User: The target is a bacterial MIP18 family-like domain-containing protein: MKKIISINKETPEETKGEEKVSIKGFHKPKDTSDKPIEITEEKVLEALKTVYDPELPVNIVDLGLIYDIQISGRNIKLTMTLTTPGCGMGRVIAKQAEMALQELGAKNVLVEIVWDPPWNPDMMSEEAKQRLGIG

The starting binder is a nanobody: EVQLVESGGGLVQAGGSLRLSCAASGFIADSDIFYWYRQAPGKQRVVVASIGDEGQTAYSNSVKGRFTISRDNAKNTVYLQMNSLKPEDTAVYYCARFMISPYGASLHWGQGTQVTVSS

Here is the predicted structure of the unmutated complex.
Amino acid sequence: MKKIISINKETPEETKGEEKVSIKGFHKPKDTSDKPIEITEEKVLEALKTVYDPELPVNIVDLGLIYDIQISGRNIKLTMTLTTPGCGMGRVIAKQAEMALQELGAKNVLVEIVWDPPWNPDMMSEEAKQRLGIG
Amino acid sequence: EVQLVESGGGLVQAGGSLRLSCAASGFIADSDIFYWYRQAPGKQRVVVASIGDEGQTAYSNSVKGRFTISRDNAKNTVYLQMNSLKPEDTAVYYCARFMISPYGASLHWGQGTQVTVSS
């Protein structure tokens, strides 16, 4: 099982904190002998950076919400969390993530919302922490 | 000024229970999220439980089913009920509060309370 570390809502101080990839509707061009679209973890993370948290002005990748990305051809299983436990916005954010990956070229996308480990602010990237005023 | 004060730590035998409290100063906002972290000797600090403003909870697998986080907004207090304690639960436990405002966000920590579980 491949893990992208991960991450849920909310971290400590001073401590130190961290640095620390992330269903249908795919359309195929028919007019060329193309190389297959290669879906990589890097491209998945890039696509997910277009999805934002509804309360924080930070994308879900920089918030550390992506816990795991499993890629098999054009099929993607995304394991992620939310900044608020049990947040009702989970279905909306999951749908936005699904759509971003479908636009990337995925054929089937499963987005699973999990709560373990709980998200905490230490999971954010340094850019996200600076944007939010957290040192 | 935001302050968090933990209490309720101590020494307990394996299989026992403790209840930690975290008293928060100031006004609790609807978007505040509280955490319990723990730091075992020689290890990095990790989150074990979180609770949102509507009482929504999340737990790490290591404590799920044994620990319960709760909050009492009228008392500005967050609790961690720890049951079926094990020696590996020995750590300093920290309460943390993540606050979101129009001007940004902030994360505040208590000083910690020691929990020691003897075998």

Where do they meet?

Reply: Mostly on target loops. With each chain numbered sequentially, the site covers target Glu55 to Pro57, Thr83 to Gly86, Trp115 to Asp122, and Leu132 to Ile134. The binder's CDR2 lies against target Pro85 and Gly86, while CDR1 and the framework meet the stretch around Asn120. CDR3 reaches the target's hydrophobic Leu56, Trp119, Pro121 and Ile134. All structures and outcomes here are computed predictions, untested by experiment.

User: The first round is Q56N, where binder Gln56 rests against target Pro85 and Gly86. Does it leave binding intact?

Reply: Yes, and it improves predicted binding, so this becomes the working design. Asn56 touches the same residues, while binder Ala105 loosens against target Ile134. The shorter amide may fit this loop more neatly, though the contacts don't explain the gain.

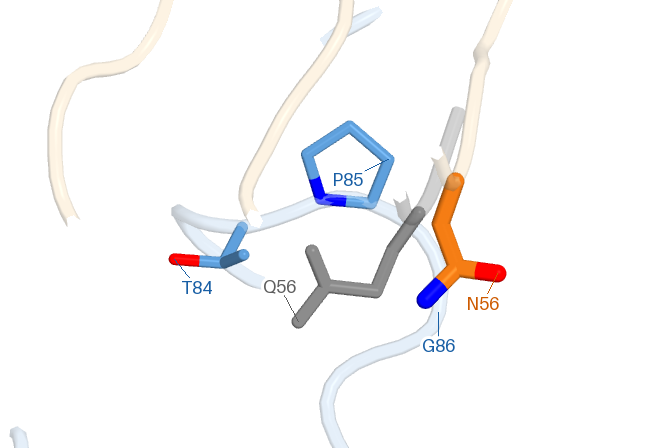
Q56N beside target Thr84, Pro85 and Gly86, with the old side chain gray, the new one orange and target residues blue. In every panel, a dashed line is a polar contact in that particular model; only those that persist from model to model count as bonds in the text.

User: Binder Ser101 has no steady partner, and Leu107 lies on target Pro121. Sort S101Y with L107D into one of three bins: stronger binder, weaker binder, or no change.

Reply: A far weaker binder, as predicted, so neither is kept. The variant cannot be placed reliably on the target. Putting a charge against the nonpolar proline ring is a plausible cause, but Tyr101 could also be responsible.

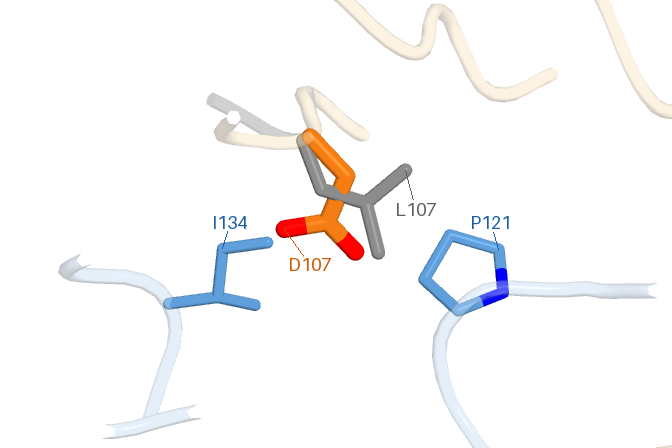
L107D near target Pro121 and Ile134, with the variant laid onto the earlier design's pose.

User: S31I with L107Y changes binder Ser31, which lacks a stable contact, and that same leucine on target Pro121. I'm worried this might wreck binding. Should I be?

Reply: No, it is predicted to enhance it, and both join the working design. Ile31 meets target Glu55, Tyr107 stays on Pro121, and binder Tyr35 gains a hydrogen bond to the target's Trp119 backbone. Added nonpolar surface and an aromatic ring against proline could each help, but their effects can't be separated.

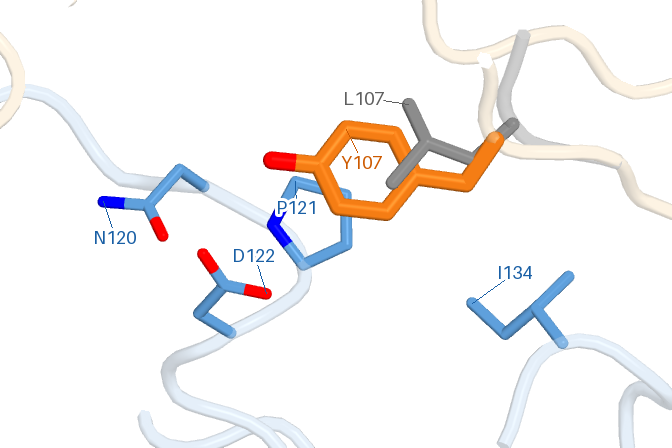
L107Y with target Asn120, Pro121, Asp122 and Ile134.

User: Binder Ala105 now only grazes target Leu132 and Ile134. Does A105E leave binding intact?

Reply: No, it severely impairs predicted binding, so alanine stays. No dependable binding arrangement emerges. A larger, charged side chain probably suits these hydrophobic neighbours poorly, since it would shed water without gaining a polar partner.

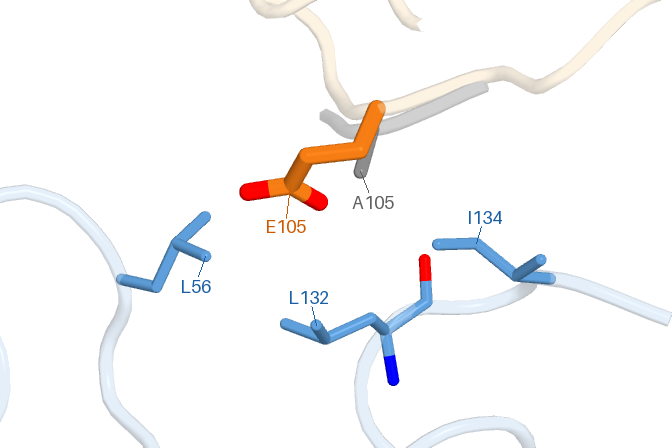
A105E with target Leu56, Leu132 and Ile134.

User: Binder Tyr35 hydrogen-bonds to the target's Trp119 backbone and lies against Asn120 and Pro121. Is Y35W a stronger binder, a weaker binder, or no change?

Reply: Weaker in the prediction, so tyrosine stays. Trp35 keeps those interactions and adds packing against target Trp119, and binder Ala105 settles on Leu132. However, binder Phe98 loses its contact with Trp119, suggesting that the bigger ring gains its place at a neighbour's expense.

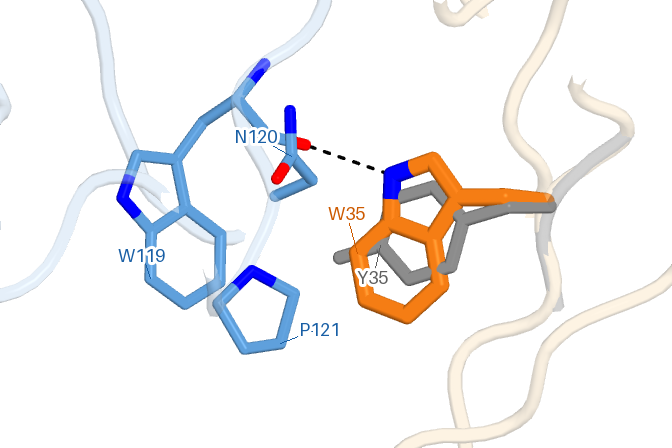
Y35W with target Trp119, Asn120 and Pro121, the old binder laid onto the new pose.

User: Binder Gly52 brushes target Pro85, and Tyr107 sits on Pro121. Should I worry about G52R with Y107F?

Reply: Yes, binding is predicted to worsen sharply, and both are dropped. Arg52 forms a salt bridge with target Glu55 and a hydrogen bond to Thr84, while Phe107 stays on Pro121. But the binder shifts, separating its Ile33 from target Thr84 and its Asn56 from Gly86. Arginine's bulk may force that movement, although losing the tyrosine hydroxyl could matter too.

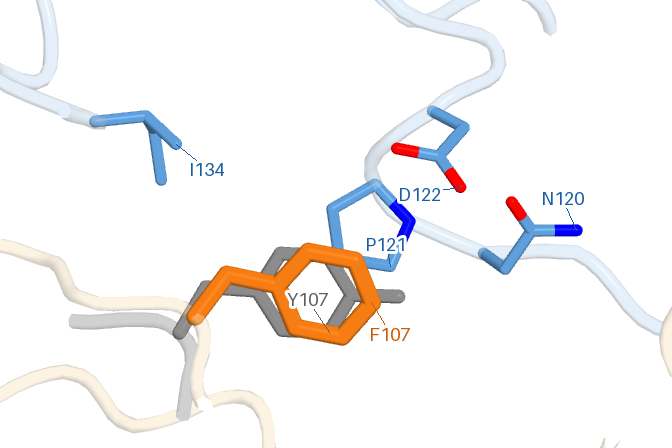
Y107F with target Asn120, Pro121, Asp122 and Ile134.

User: In CDR3, binder Ile100 touches target Leu56. Does I100F leave binding intact?

Reply: Yes, and modelled binding improves, so Phe100 enters the working design. Its ring spans target Leu56, Pro57 and Leu132. Binder Ile31 also gains contact with Leu56, and Ala105 with Leu132, though Ile33 leaves Thr84. The broader side chain appears to cover a hydrophobic patch that isoleucine only partly reaches.

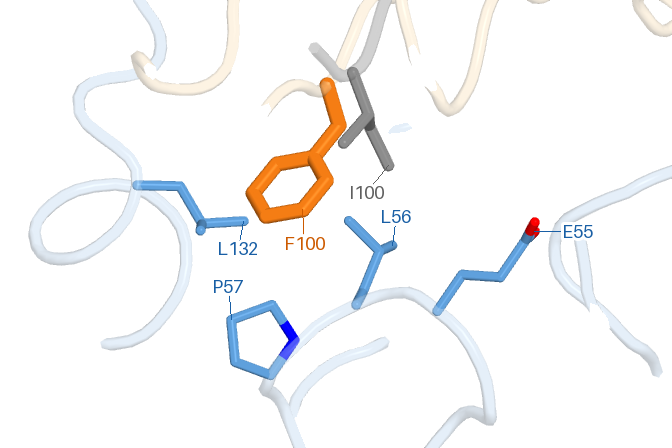
I100F with target Glu55, Leu56, Pro57 and Leu132.

User: Binder Ser106 skims target Ile134. Which bin does S106T fall into: stronger, weaker, or no change?

Reply: No real change is predicted, so serine remains. Threonine makes the same glancing contact, and its extra methyl group presumably finds little to press against.

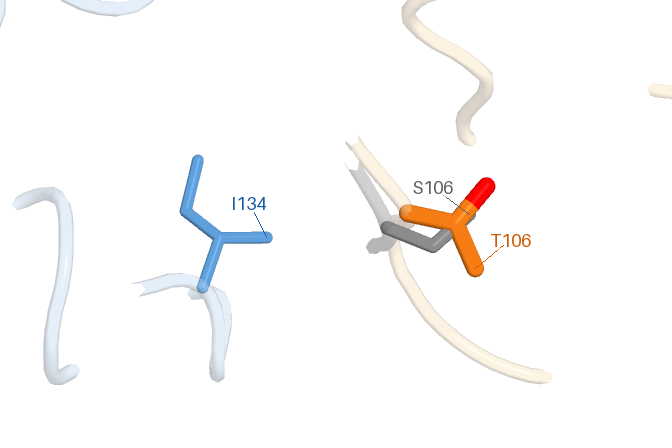
S106T beside target Ile134.

User: Binder Ser50 lightly touches target Pro85 and Pro118, and Gly52 just reaches Pro85. Should I fear for binding with S50T and G52F together?

Reply: Yes, it is expected to be much worse, so neither carries forward. Thr50 only brushes Pro118, while Phe52 presses on target Thr84 and Pro85. Despite some new framework contacts, binder Ile31 loses target Glu55 and Leu56, and Tyr35 loses its bond to Trp119. Crowding at position 52 would fit both this round and the arginine one, but neither isolates it.

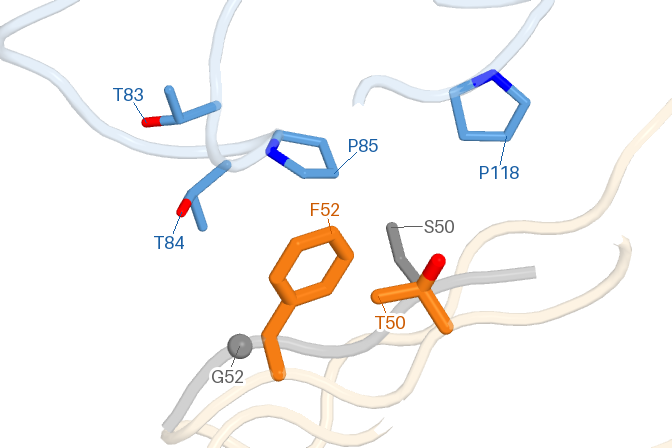
G52F and S50T with target Thr83, Thr84, Pro85 and Pro118.

User: Binder Ile51 has only marginal contact with target Pro85. Does binding survive I51E intact?

Reply: No, predicted binding suffers greatly, and isoleucine stays. Glu51 is just as marginal, yet contacts rearrange elsewhere. Some form, but binder Ile31 loses target Leu56, Phe100 loses Pro57, and Tyr107 loses the hydrogen bond it makes to Asp122 in the working design. This position usually faces a nanobody's core, so a charge may disturb the support beneath CDR2.

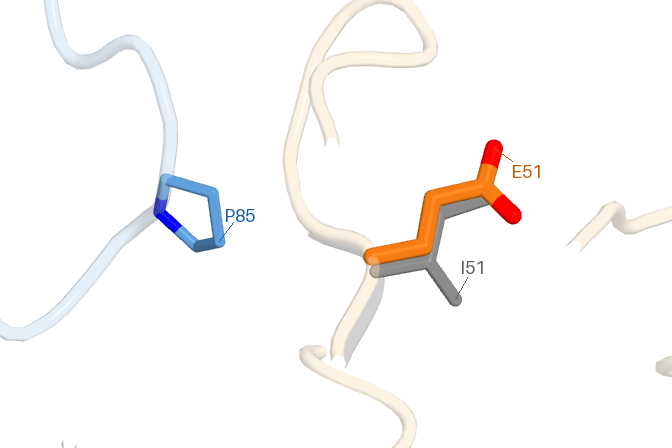
I51E beside target Pro85.

User: Binder Thr57 also sits at the fringe of target Pro85. Sort T57Y: stronger, weaker, or no change.

Reply: Essentially no change in computed binding, so threonine is retained. Tyr57 still hardly reaches the proline, suggesting that the added ring points away from the interface.

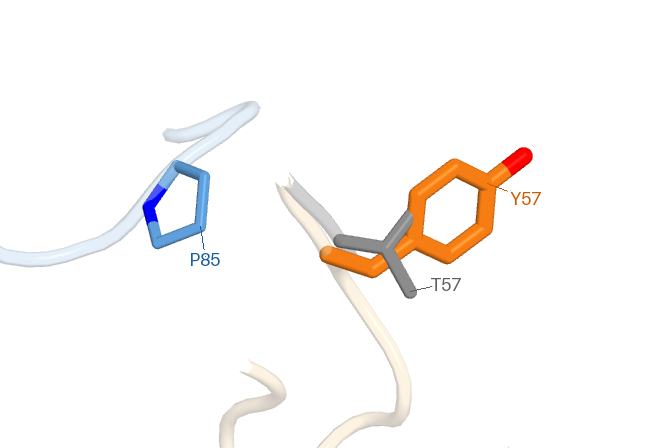
T57Y beside target Pro85.

User: Binder Glu54 has no lasting contact, while Phe100 covers target Leu56, Pro57 and Leu132. I'm worried about E54D with F100I. Should I be?

Reply: Yes, binding is predicted to worsen, so the working design stands. Asp54 likewise finds no partner, and Ile100 holds only Leu56. Binder Ile31 also loses Leu56, and Tyr107 its bond to target Asp122. Given the earlier result for I100F alone, removing the ring is the likelier cause.

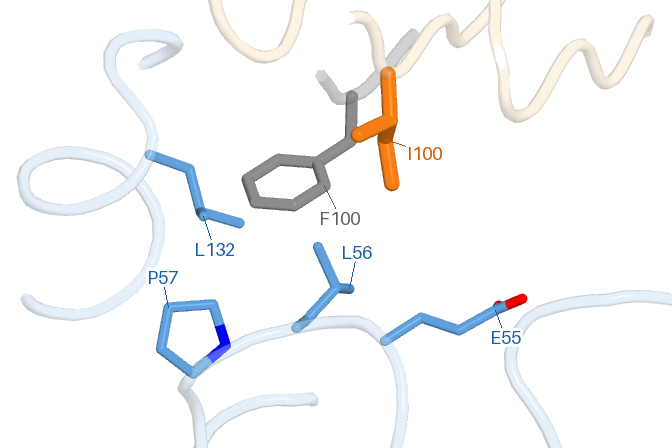
F100I with target Glu55, Leu56, Pro57 and Leu132.

User: Binder Asn56 lies against target Pro85 and Gly86. Does N56Y leave binding intact?

Reply: No, it impairs modelled binding, so asparagine stays. Tyr56 keeps the same partners, while binder Ala105 slips from target Leu132. Asparagine outranks both glutamine and tyrosine, which suggests that this loop prefers a compact neighbour.

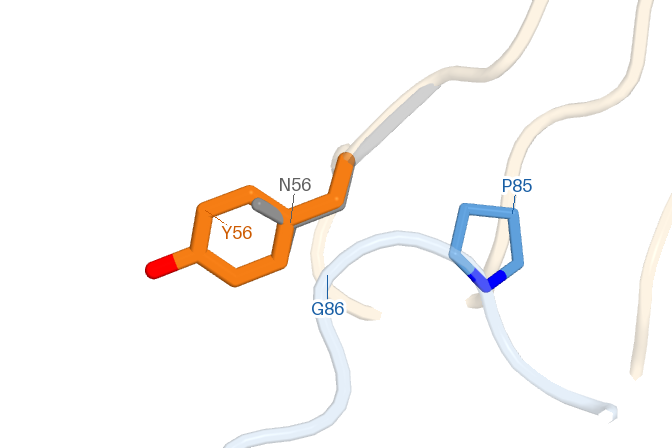
N56Y with target Pro85 and Gly86, the old binder laid onto the new pose.

User: S106N replaces the binder serine that skims target Ile134. Stronger binder, weaker binder, or no change?

Reply: No appreciable change is predicted, and serine is kept. Asn106 makes similarly faint contact, so small polar residues seem interchangeable here.

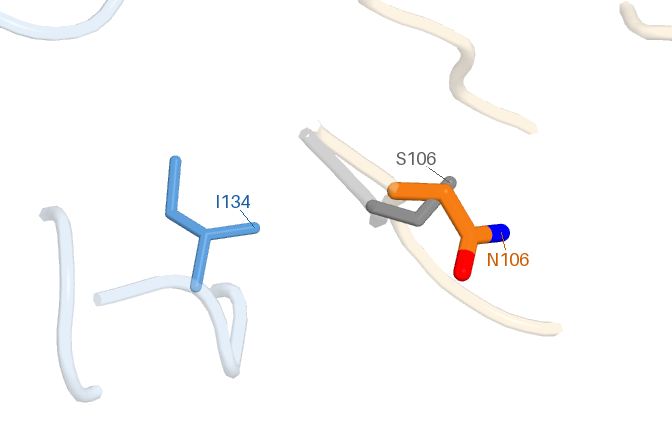
S106N beside target Ile134.

User: F100E replaces the binder ring lying across target Leu56, Pro57 and Leu132. Is that cause for worry?

Reply: Yes, binding is expected to weaken, so phenylalanine stays. Glu100 merely grazes Leu56. New hydrogen bonds link binder Tyr37 to target Asp122 and binder Asn56 to the Pro85 backbone, but they apparently cannot make up for uncovering the hydrophobic patch.

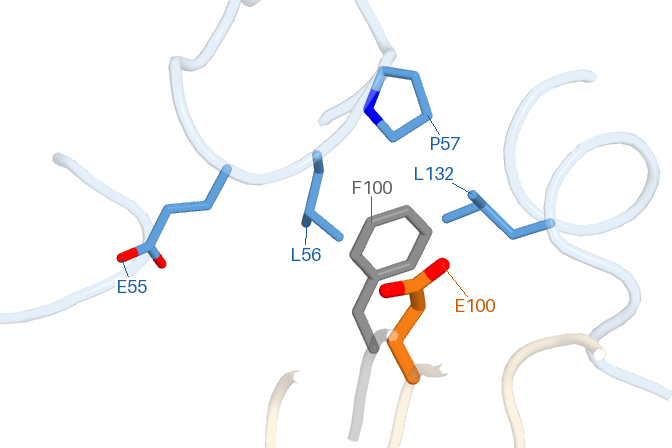
F100E with target Glu55, Leu56, Pro57 and Leu132.

User: Which variant ranks best overall?

Reply: The one carrying S31I, Q56N, I100F and L107Y. It is predicted to bind far better than the start, with a confidently modelled interface.

Its sequence is: EVQLVESGGGLVQAGGSLRLSCAASGFIADIDIFYWYRQAPGKQRVVVASIGDEGNTAYSNSVKGRFTISRDNAKNTVYLQMNSLKPEDTAVYYCARFMFSPYGASYHWGQGTQVTVSS

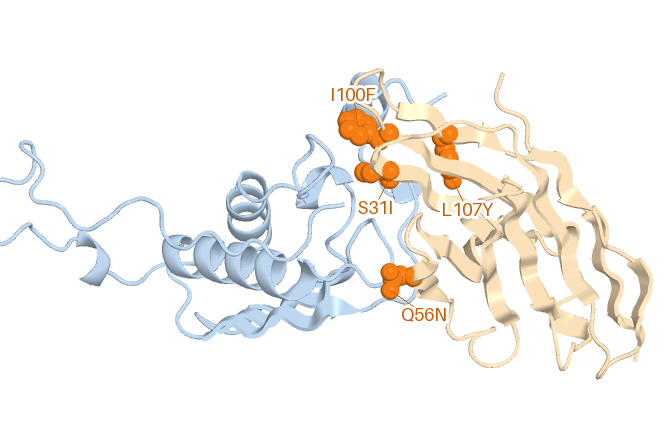
The whole final complex, with the target pale blue, the binder pale orange and side chains that differ from the start as orange spheres.

User: What does this target want from a binder?

Reply: The predictions favor aromatic CDR3 side chains on its nonpolar surfaces. Binder Phe100 covers target Leu56, Pro57 and Leu132, and Phe98 meets Leu56, Trp119 and Pro121. Binder Tyr107 rests on target Pro121 and hydrogen-bonds to Asp122, while Ile31 touches Glu55 and Leu56, though those two substitutions are supported only as a pair.

They also favor compact Asn56 against target Pro85 and Gly86, and tyrosine over tryptophan at binder position 35. The binder's Tyr37, Val47, Ala58 and Asn61 engage the target from Asp116 to Asn120, but no alternatives are tested there. Binder positions 57 and 106 tolerate the substitutions tried without benefit.

The predictions argue against negative charge at binder positions 51, 100 and 105. Less certainly, because the evidence comes from paired substitutions, they also disfavor aspartate at 107 and bulky replacements for Gly52.